# Designing an antibody for the arginine-rich face of a helix-turn-helix-like domain

The target is an HTH-like domain-containing protein from Streptomyces. The helix-turn-helix fold is best known from proteins that bind DNA. The sequence used here may be only one domain of the full protein.

Target sequence: MTAVYAFIEAEKTTPTVALLCRLLKVARSSFYAWRSGAKARAERKAADDALAHEITVLHIASRHTYGVPRIHAELRRLGHRVNRKRVERVMRERGIAGVTRRRRRV

The binder is an antibody Fv, a heavy-chain variable domain paired with a light-chain one. Residues are numbered sequentially along each chain.

Starting design, heavy chain then light chain: VH: EVQLVESGGDLVKPGGSLKLSCAASGFTFSSYFMSWVRQTPDKRLEWVATIAHNGKYSYYPDSVKGRFTISRDNAKNTLYLQMSSLKSEDSAMYYCAREAKSDSIAFEYWGQGTLVTVSA VL: DIVMTQSPSSLTVTAGEKVTMSCTSSQSLYDKYENRYDLTWYQQKPGQPPKVLIYWASTRASGVPDRFTGSGSGTDFTLTISSVQAEDLAVYYCQNSDDESLTFGGGTKLELK

All the structures and all the verdicts below came from computation; nobody has tested them at the bench.

## The site: two helical stretches and the loop between them

The antibody was modelled against target residues 68 to 88. Val68, Pro69, His72, Arg76, Arg77 and Leu78 lie in helix, as do Arg84, Lys85, Arg86 and Glu88. Gly79, His80, Arg81, Val82 and Asn83 form the connecting loop. The patch is strongly positive, so acidic side chains on the binder are natural partners, while the flat faces of arginine side chains can also take aromatic packing.

In the starting model, heavy-chain Glu99 paired with Arg81 and heavy-chain Asp103 with Arg84. Light-chain Asp31 and Glu34 also reached Arg84, and light-chain Glu100 paired with Arg86. Each mutant below was compared with the reference, meaning the best design up to that point.

## CDR-H2, CDR-L1 and CDR-L3

The first mutant combined heavy-chain Y57A in CDR-H2 with light-chain E34F in CDR-L1. Predicted binding was weaker, so the starting design stayed the reference. Tyr57 had packed on Gly79 and His80, and Glu34 had packed on Arg84 and formed a salt bridge with it. Neither replacement could be placed with confidence. The pair removed an aromatic ring and a negative charge together, a plausible reason for the loss, but the share due to each is unknown.

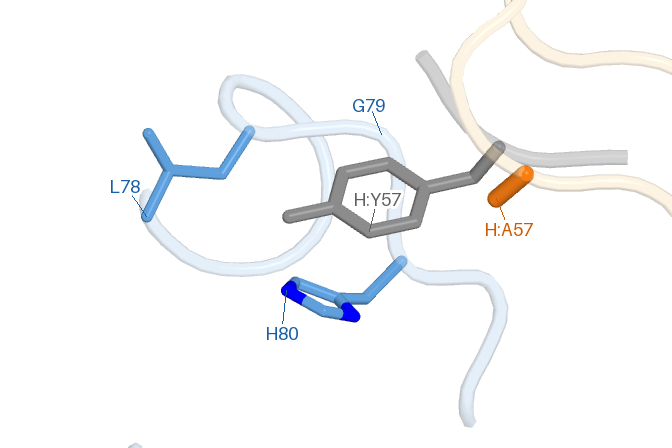
Close-up of heavy-chain Y57A near target residues Leu78, Gly79 and His80, with the old side chain in gray, the new one in orange and the target in blue. Each close-up shows one of several predicted models, with close polar atoms joined by dashes; the text follows the consensus of the predictions, so the two can differ.

Next came light-chain D99P, in CDR-L3. This swap was predicted to strengthen binding, and it became part of the reference. Asp99 had made only slight contact with Asn83, whereas Pro99 packed against Arg81, Val82 and Asn83. Heavy-chain Ser102 also gained a backbone hydrogen bond to Arg76. The likely benefit was the packing of a compact, nonpolar ring where the aspartate had done little.

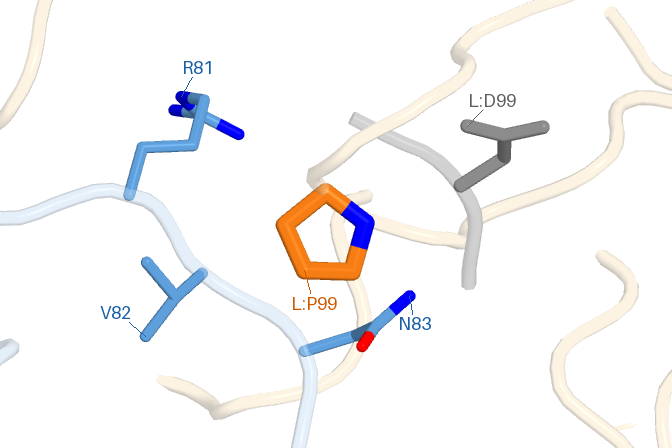
Close-up of light-chain D99P near target residues Arg81, Val82 and Asn83, with the old binder laid onto the new pose.

The same position was then changed again, with light-chain P99Y. Predicted binding was weaker, and Pro99 stayed. On paper the tyrosine looked well placed: it still packed on Arg81, Val82 and Asn83, and it added a hydrogen bond to Arg76. The contacts therefore don't explain the result.

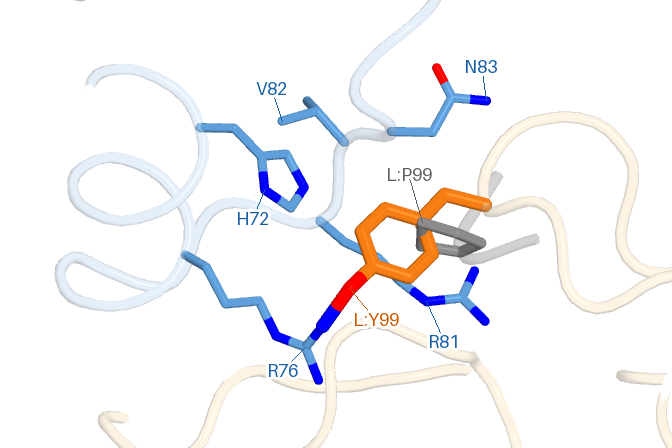
Close-up of light-chain P99Y near target residues His72, Arg76, Arg81, Val82 and Asn83.

One residue along, light-chain E100D kept the negative charge but shortened the side chain. The swap was predicted to weaken binding and was dropped. In the reference, Glu100 packed on Val82 and Asn83, hydrogen-bonded to the backbone of Asn83 and formed a salt bridge with Arg86. Asp100 made only faint contact with Asn83 and Arg86. New contacts from heavy-chain Phe33 and light-chain Pro99 to Arg81 did not make up for this. The shorter acid probably lacked the reach.

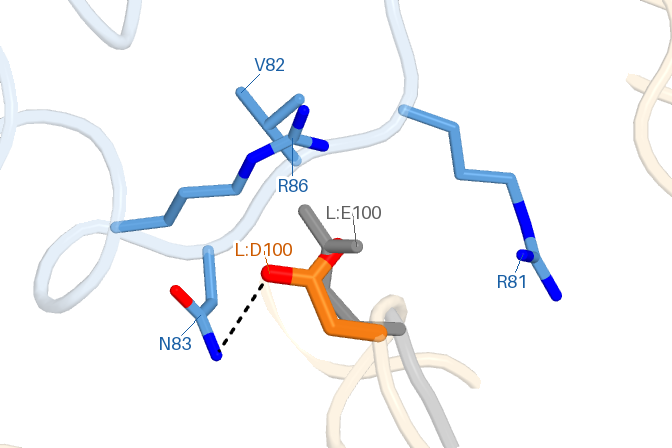
Close-up of light-chain E100D near target residues Arg81, Val82, Asn83 and Arg86.

Light-chain D31Q, in CDR-L1, replaced an acid with a neutral amide. Predicted binding fell, and the reference did not change. Asp31 had formed a salt bridge with Arg84, while Gln31 had no reliable position in the model. Glutamine is polar but uncharged, so the loss of charge attraction is the simplest explanation.

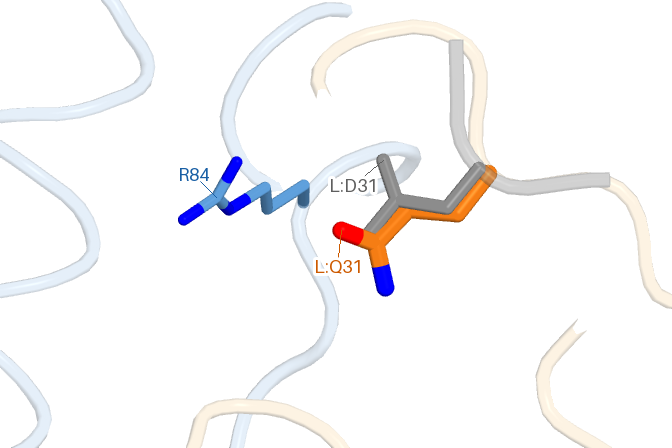
Close-up of light-chain D31Q near target residue Arg84.

## CDR-H3 and CDR-L1

Two neighbouring residues in CDR-H3 changed together in the next mutant, heavy-chain I105Y and A106T. Predicted binding was stronger, and both swaps were carried forward. Ile105 had packed on Arg81; Tyr105 packed on Arg76 instead. Position 106 had no steady target contact before or after. Light-chain Pro99 gained a backbone hydrogen bond to Arg81 but lost its packing on Val82. An aromatic ring against an arginine is a favorable match, which may have helped, but the two swaps were never separated.

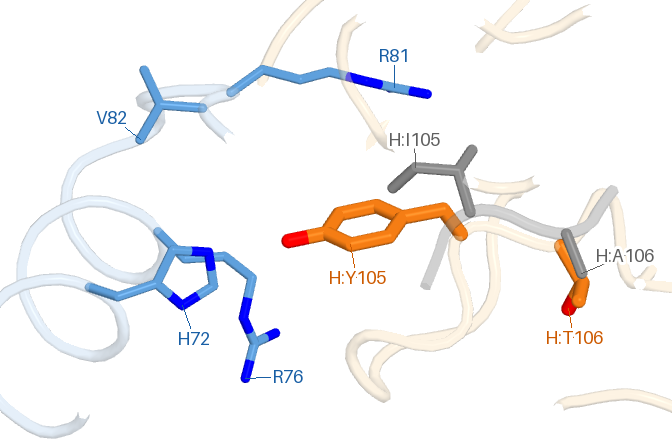
Close-up of heavy-chain I105Y and A106T near target residues His72, Arg76, Arg81 and Val82.

Light-chain E34I then put a nonpolar side chain where an acid had been. It was predicted to strengthen binding, so Ile34 joined the reference. That is surprising at first, because Glu34 had packed on Arg84 and formed a salt bridge with it, while Ile34 hardly met it. Elsewhere, heavy-chain Phe33 now packed on Arg76, and heavy-chain Glu99 and Asp103 both formed salt bridges with Arg76. Light-chain Arg36 no longer sat close to the like-charged Arg84, and heavy-chain Tyr57 lost a hydrogen bond to His80. The new charge pairs on Arg76 may have outweighed the one given up.

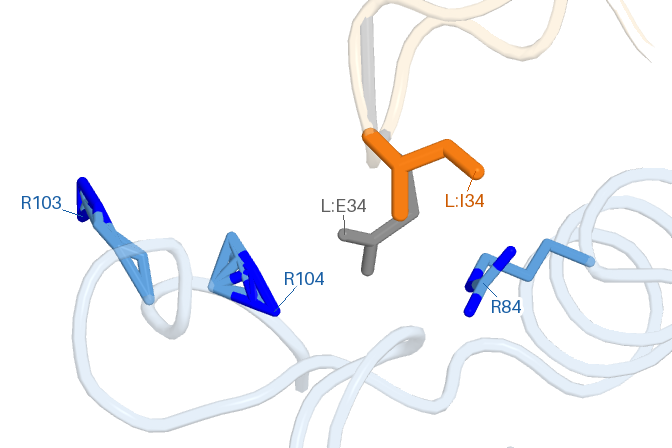
Close-up of light-chain E34I near target residues Arg84, Arg103 and Arg104.

The next mutant joined heavy-chain S102Y to light-chain D31N. Predicted binding was much weaker, and neither swap was kept. The backbone hydrogen bond from heavy-chain position 102 to Arg76 survived. Asn31, however, made only marginal contact with Arg84 in place of the salt bridge from Asp31, and heavy-chain Asp103 lost its salt bridge with Arg76. Light-chain Leu102 gained packing on Arg81. The lost charge at position 31 fits the earlier glutamine result, but the tyrosine's part can't be separated out.

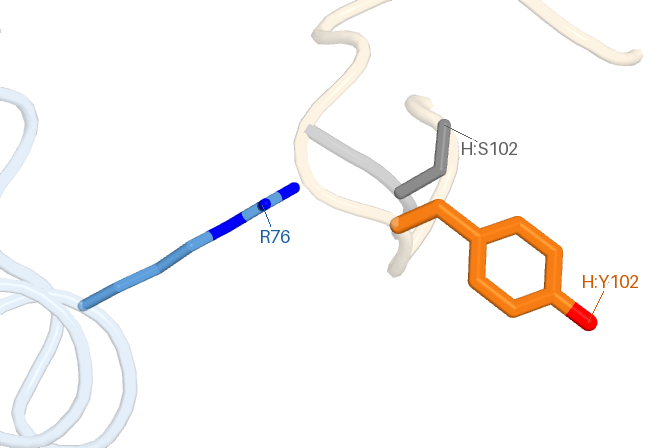
Close-up of heavy-chain S102Y near target residue Arg76.

Heavy-chain S102D tested the same CDR-H3 position alone. Predicted binding was essentially unchanged, and Ser102 remained in the reference. Both residues made the same backbone hydrogen bond to Arg76. Since that bond does not come from the side chain, a modest change of side chain may simply have mattered little here.

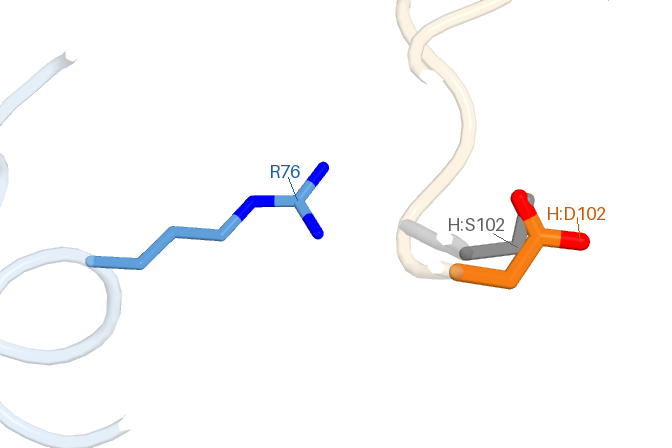
Close-up of heavy-chain S102D near target residue Arg76.

## CDR-H2, CDR-H1 and the light-chain loops

Heavy-chain Y57F was paired with light-chain D98G. The pair was predicted to weaken binding, and the reference held. Phe57 kept the packing on Gly79 and His80 and added Leu78. Gly98, by contrast, lost the hydrogen bond and packing that Asp98 had given Asn83, leaving a slight touch on Arg81. Heavy-chain Phe33, light-chain Pro99 and light-chain Glu100 each picked up a contact. Glycine has no side chain to replace what aspartate did, which may account for the drop, though the missing tyrosine hydroxyl could also have contributed.

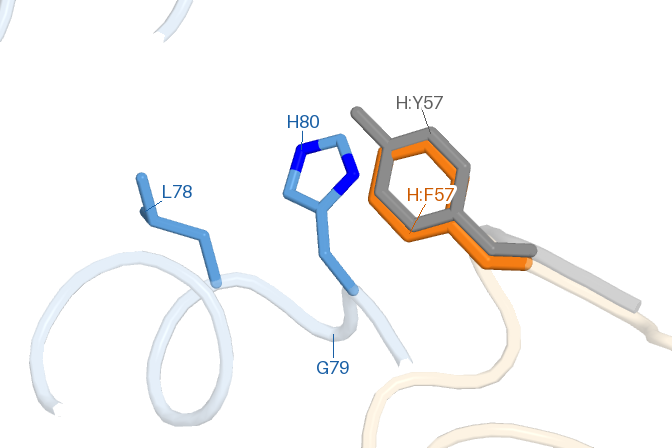
Close-up of heavy-chain Y57F near target residues Leu78, Gly79 and His80.

In CDR-H1, heavy-chain S31D added a negative charge. The prediction barely moved, and Ser31 was kept. Neither residue made a steady contact with the target, so the new charge probably had no close partner to act on.

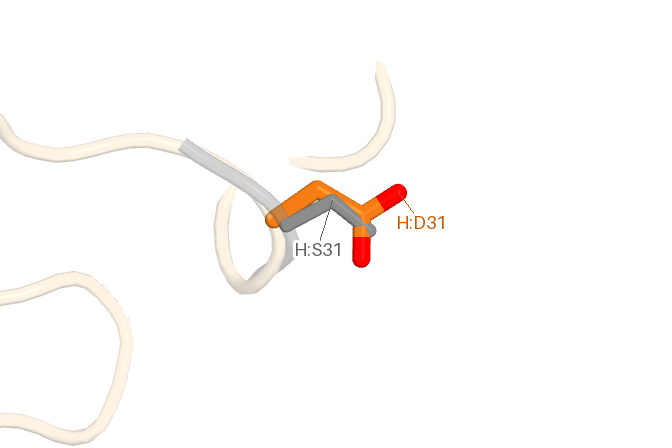
Close-up of heavy-chain S31D, with no target residue close enough to be drawn.

Light-chain R36G, in CDR-L1, removed a long, positively charged side chain. Predicted binding was weaker, and Arg36 stayed. Neither Arg36 nor Gly36 had a steady target contact, and heavy-chain Tyr57 even gained a hydrogen bond to His80. Nothing in the contacts explains the loss.

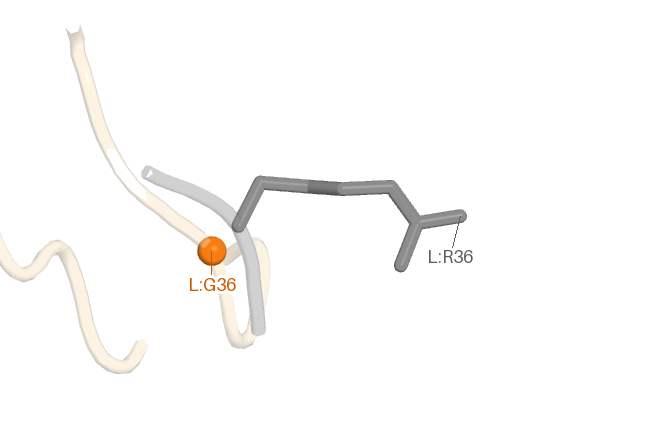
Close-up of light-chain R36G, with no target residue close enough to be drawn.

Heavy-chain S58A, in CDR-H2, removed a hydroxyl group. Predicted binding was about the same, and the reference was left alone. Position 58 had no steady contact with the target in either form, which fits the flat result.

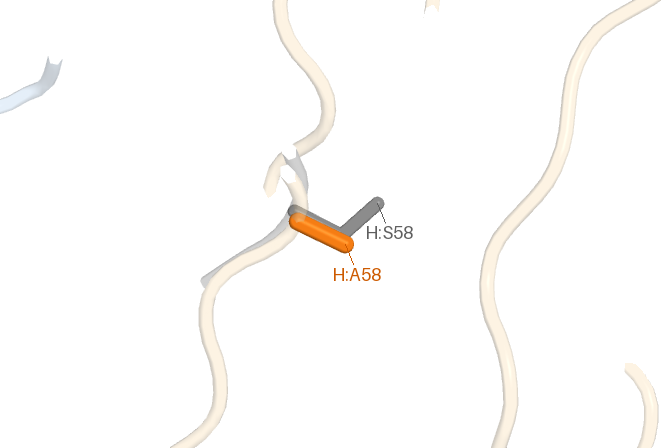
Close-up of heavy-chain S58A, with no target residue close enough to be drawn.

Light-chain I34D returned an acid to position 34, one carbon shorter than the original glutamate. Predicted binding became much weaker, and Ile34 was retained. Asp34 did form a salt bridge with Arg84, and heavy-chain Tyr57 gained a hydrogen bond to His80. But heavy-chain Glu99 lost its salt bridge with Arg76, and light-chain Arg36 again lay close to Arg84, like charge near like. Those two changes may have cost more than the new salt bridge returned.

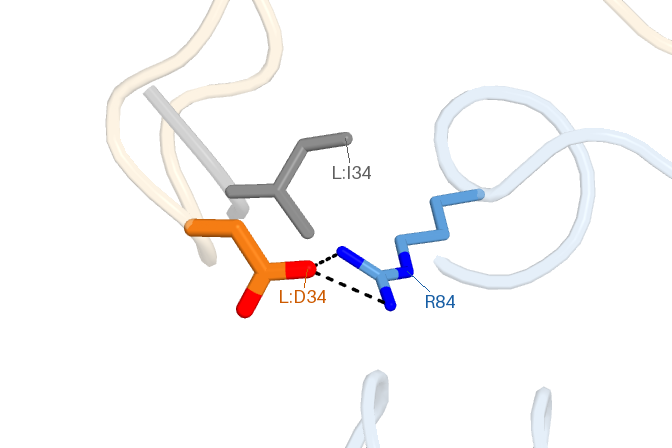
Close-up of light-chain I34D near target residue Arg84.

Heavy-chain F33L, in CDR-H1, exchanged an aromatic ring for a smaller nonpolar side chain. It was predicted to weaken binding, so Phe33 stayed. Phe33 had packed on Arg76 and Gly79, while Leu33 made only glancing contact with Arg81. Heavy-chain His53 also lost its hydrogen bond to the backbone of Arg77. Gains by heavy-chain Tyr57 and by light-chain Pro99 and Leu102 did not compensate. Leucine has no flat ring to lay against arginine, a likely part of the reason.

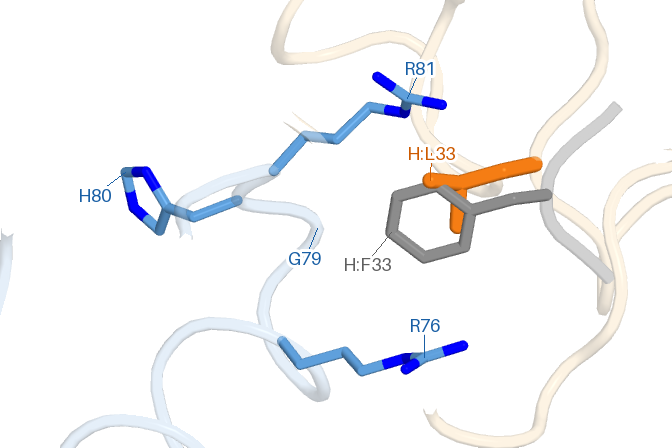
Close-up of heavy-chain F33L near target residues Arg76, Gly79, His80 and Arg81.

Light-chain S28R, in CDR-L1, introduced a positive charge. Predicted binding hardly changed, and Ser28 was kept. Both residues only grazed Lys85. Arginine and lysine repel each other, so there was little reason to expect a gain.

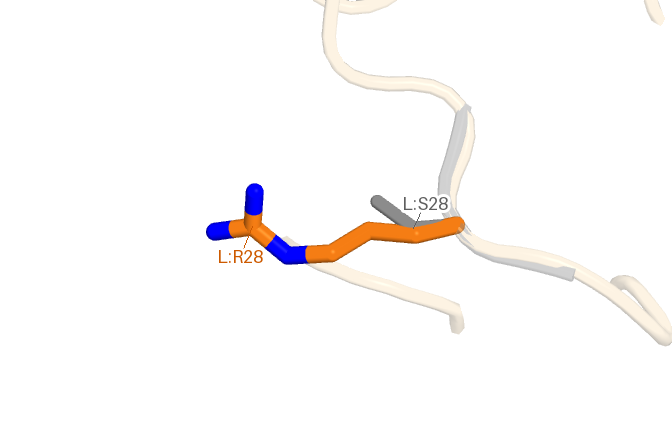
Close-up of light-chain S28R, with no target residue close enough to be drawn.

Light-chain P99Y was also tried on the updated reference, which now carried Tyr105, Thr106 and Ile34. Predicted binding was again weaker, and Pro99 stayed. Tyr99 kept the backbone hydrogen bond to Arg81 and packed on Arg76, Arg81 and Val82, but lost the packing on Asn83. Light-chain Asp98 stopped packing on Asn83 too, though it gained a backbone hydrogen bond there. Light-chain Ser28 and Leu102 also gained contacts, so the overall tally doesn't explain the drop.

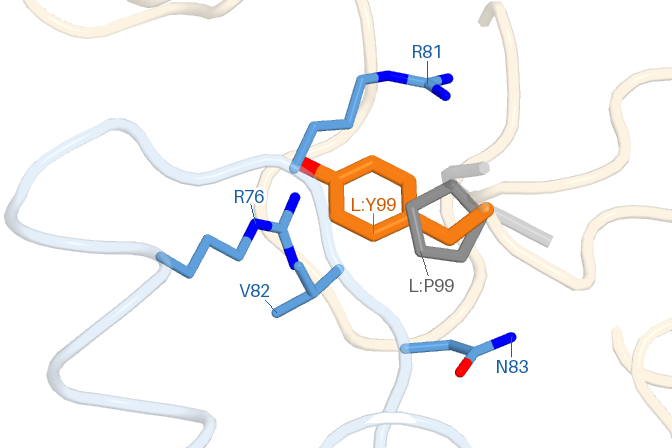
Close-up of light-chain P99Y near target residues Arg76, Arg81, Val82 and Asn83.

## The resulting interface

The best design carried four swaps from the start: heavy-chain I105Y and A106T, and light-chain E34I and D99P. Its predicted binding was far stronger than that of the starting design, and the modelled interface was moderately confident.

Final design, heavy chain then light chain: VH: EVQLVESGGDLVKPGGSLKLSCAASGFTFSSYFMSWVRQTPDKRLEWVATIAHNGKYSYYPDSVKGRFTISRDNAKNTLYLQMSSLKSEDSAMYYCAREAKSDSYTFEYWGQGTLVTVSA VL: DIVMTQSPSSLTVTAGEKVTMSCTSSQSLYDKYINRYDLTWYQQKPGQPPKVLIYWASTRASGVPDRFTGSGSGTDFTLTISSVQAEDLAVYYCQNSDPESLTFGGGTKLELK

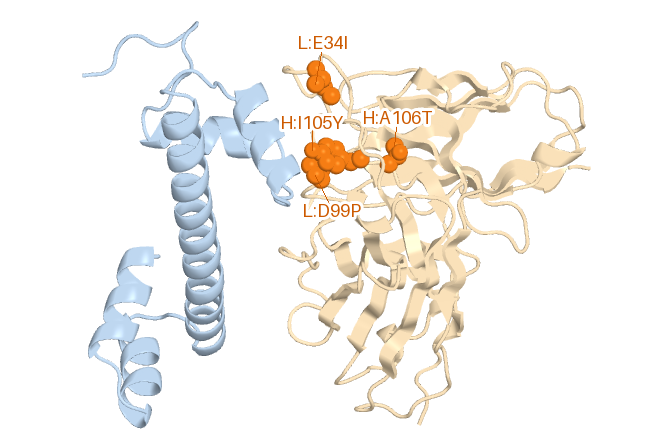
The whole final complex, with the target in pale blue, the binder in pale orange and the side chains that differ from the start as orange spheres.

## What this target wants from a binder

The predictions favor acids at selected positions, not everywhere. Light-chain position 31 wants a negative charge for Arg84: glutamine alone was predicted to be worse, and asparagine also lost out, though alongside another swap. Light-chain position 100 wants the full length of glutamate to reach Arg86 and Asn83. Heavy-chain Glu99 and Asp103 pair with arginines in the final model, but neither was varied.

Light-chain position 34 shows the limit of matching charges. Isoleucine was favored over both acids, even though each acid formed a salt bridge with Arg84. Phenylalanine was tried only with Y57A, so its own effect is unknown.

Aromatic residues suit the heavy chain's contacts with Arg76 and Gly79. Phe33 was favored over leucine. Tyr57 packs on Gly79 and His80, but both of its replacements came with a second swap, so its importance is only suggested. Tyr105 is promising on the same terms, since it arrived with Thr106.

At light-chain position 99, the predictions favor proline over aspartate and, twice, over tyrosine; extra contacts there did not bring stronger predicted binding. Next to it, Asp98 is worth keeping for Asn83, with the caution that its loss was tested only in a pair. Light-chain Arg36 is also best left in place, for reasons the contacts don't show.

Heavy-chain positions 31 and 58 and light-chain position 28 tolerated their swaps without a predicted gain, as did heavy-chain position 102 with aspartate. The main things to avoid are neutralizing Asp31, shortening Glu100, putting an acid back at position 34, and counting contacts as if each one added to binding.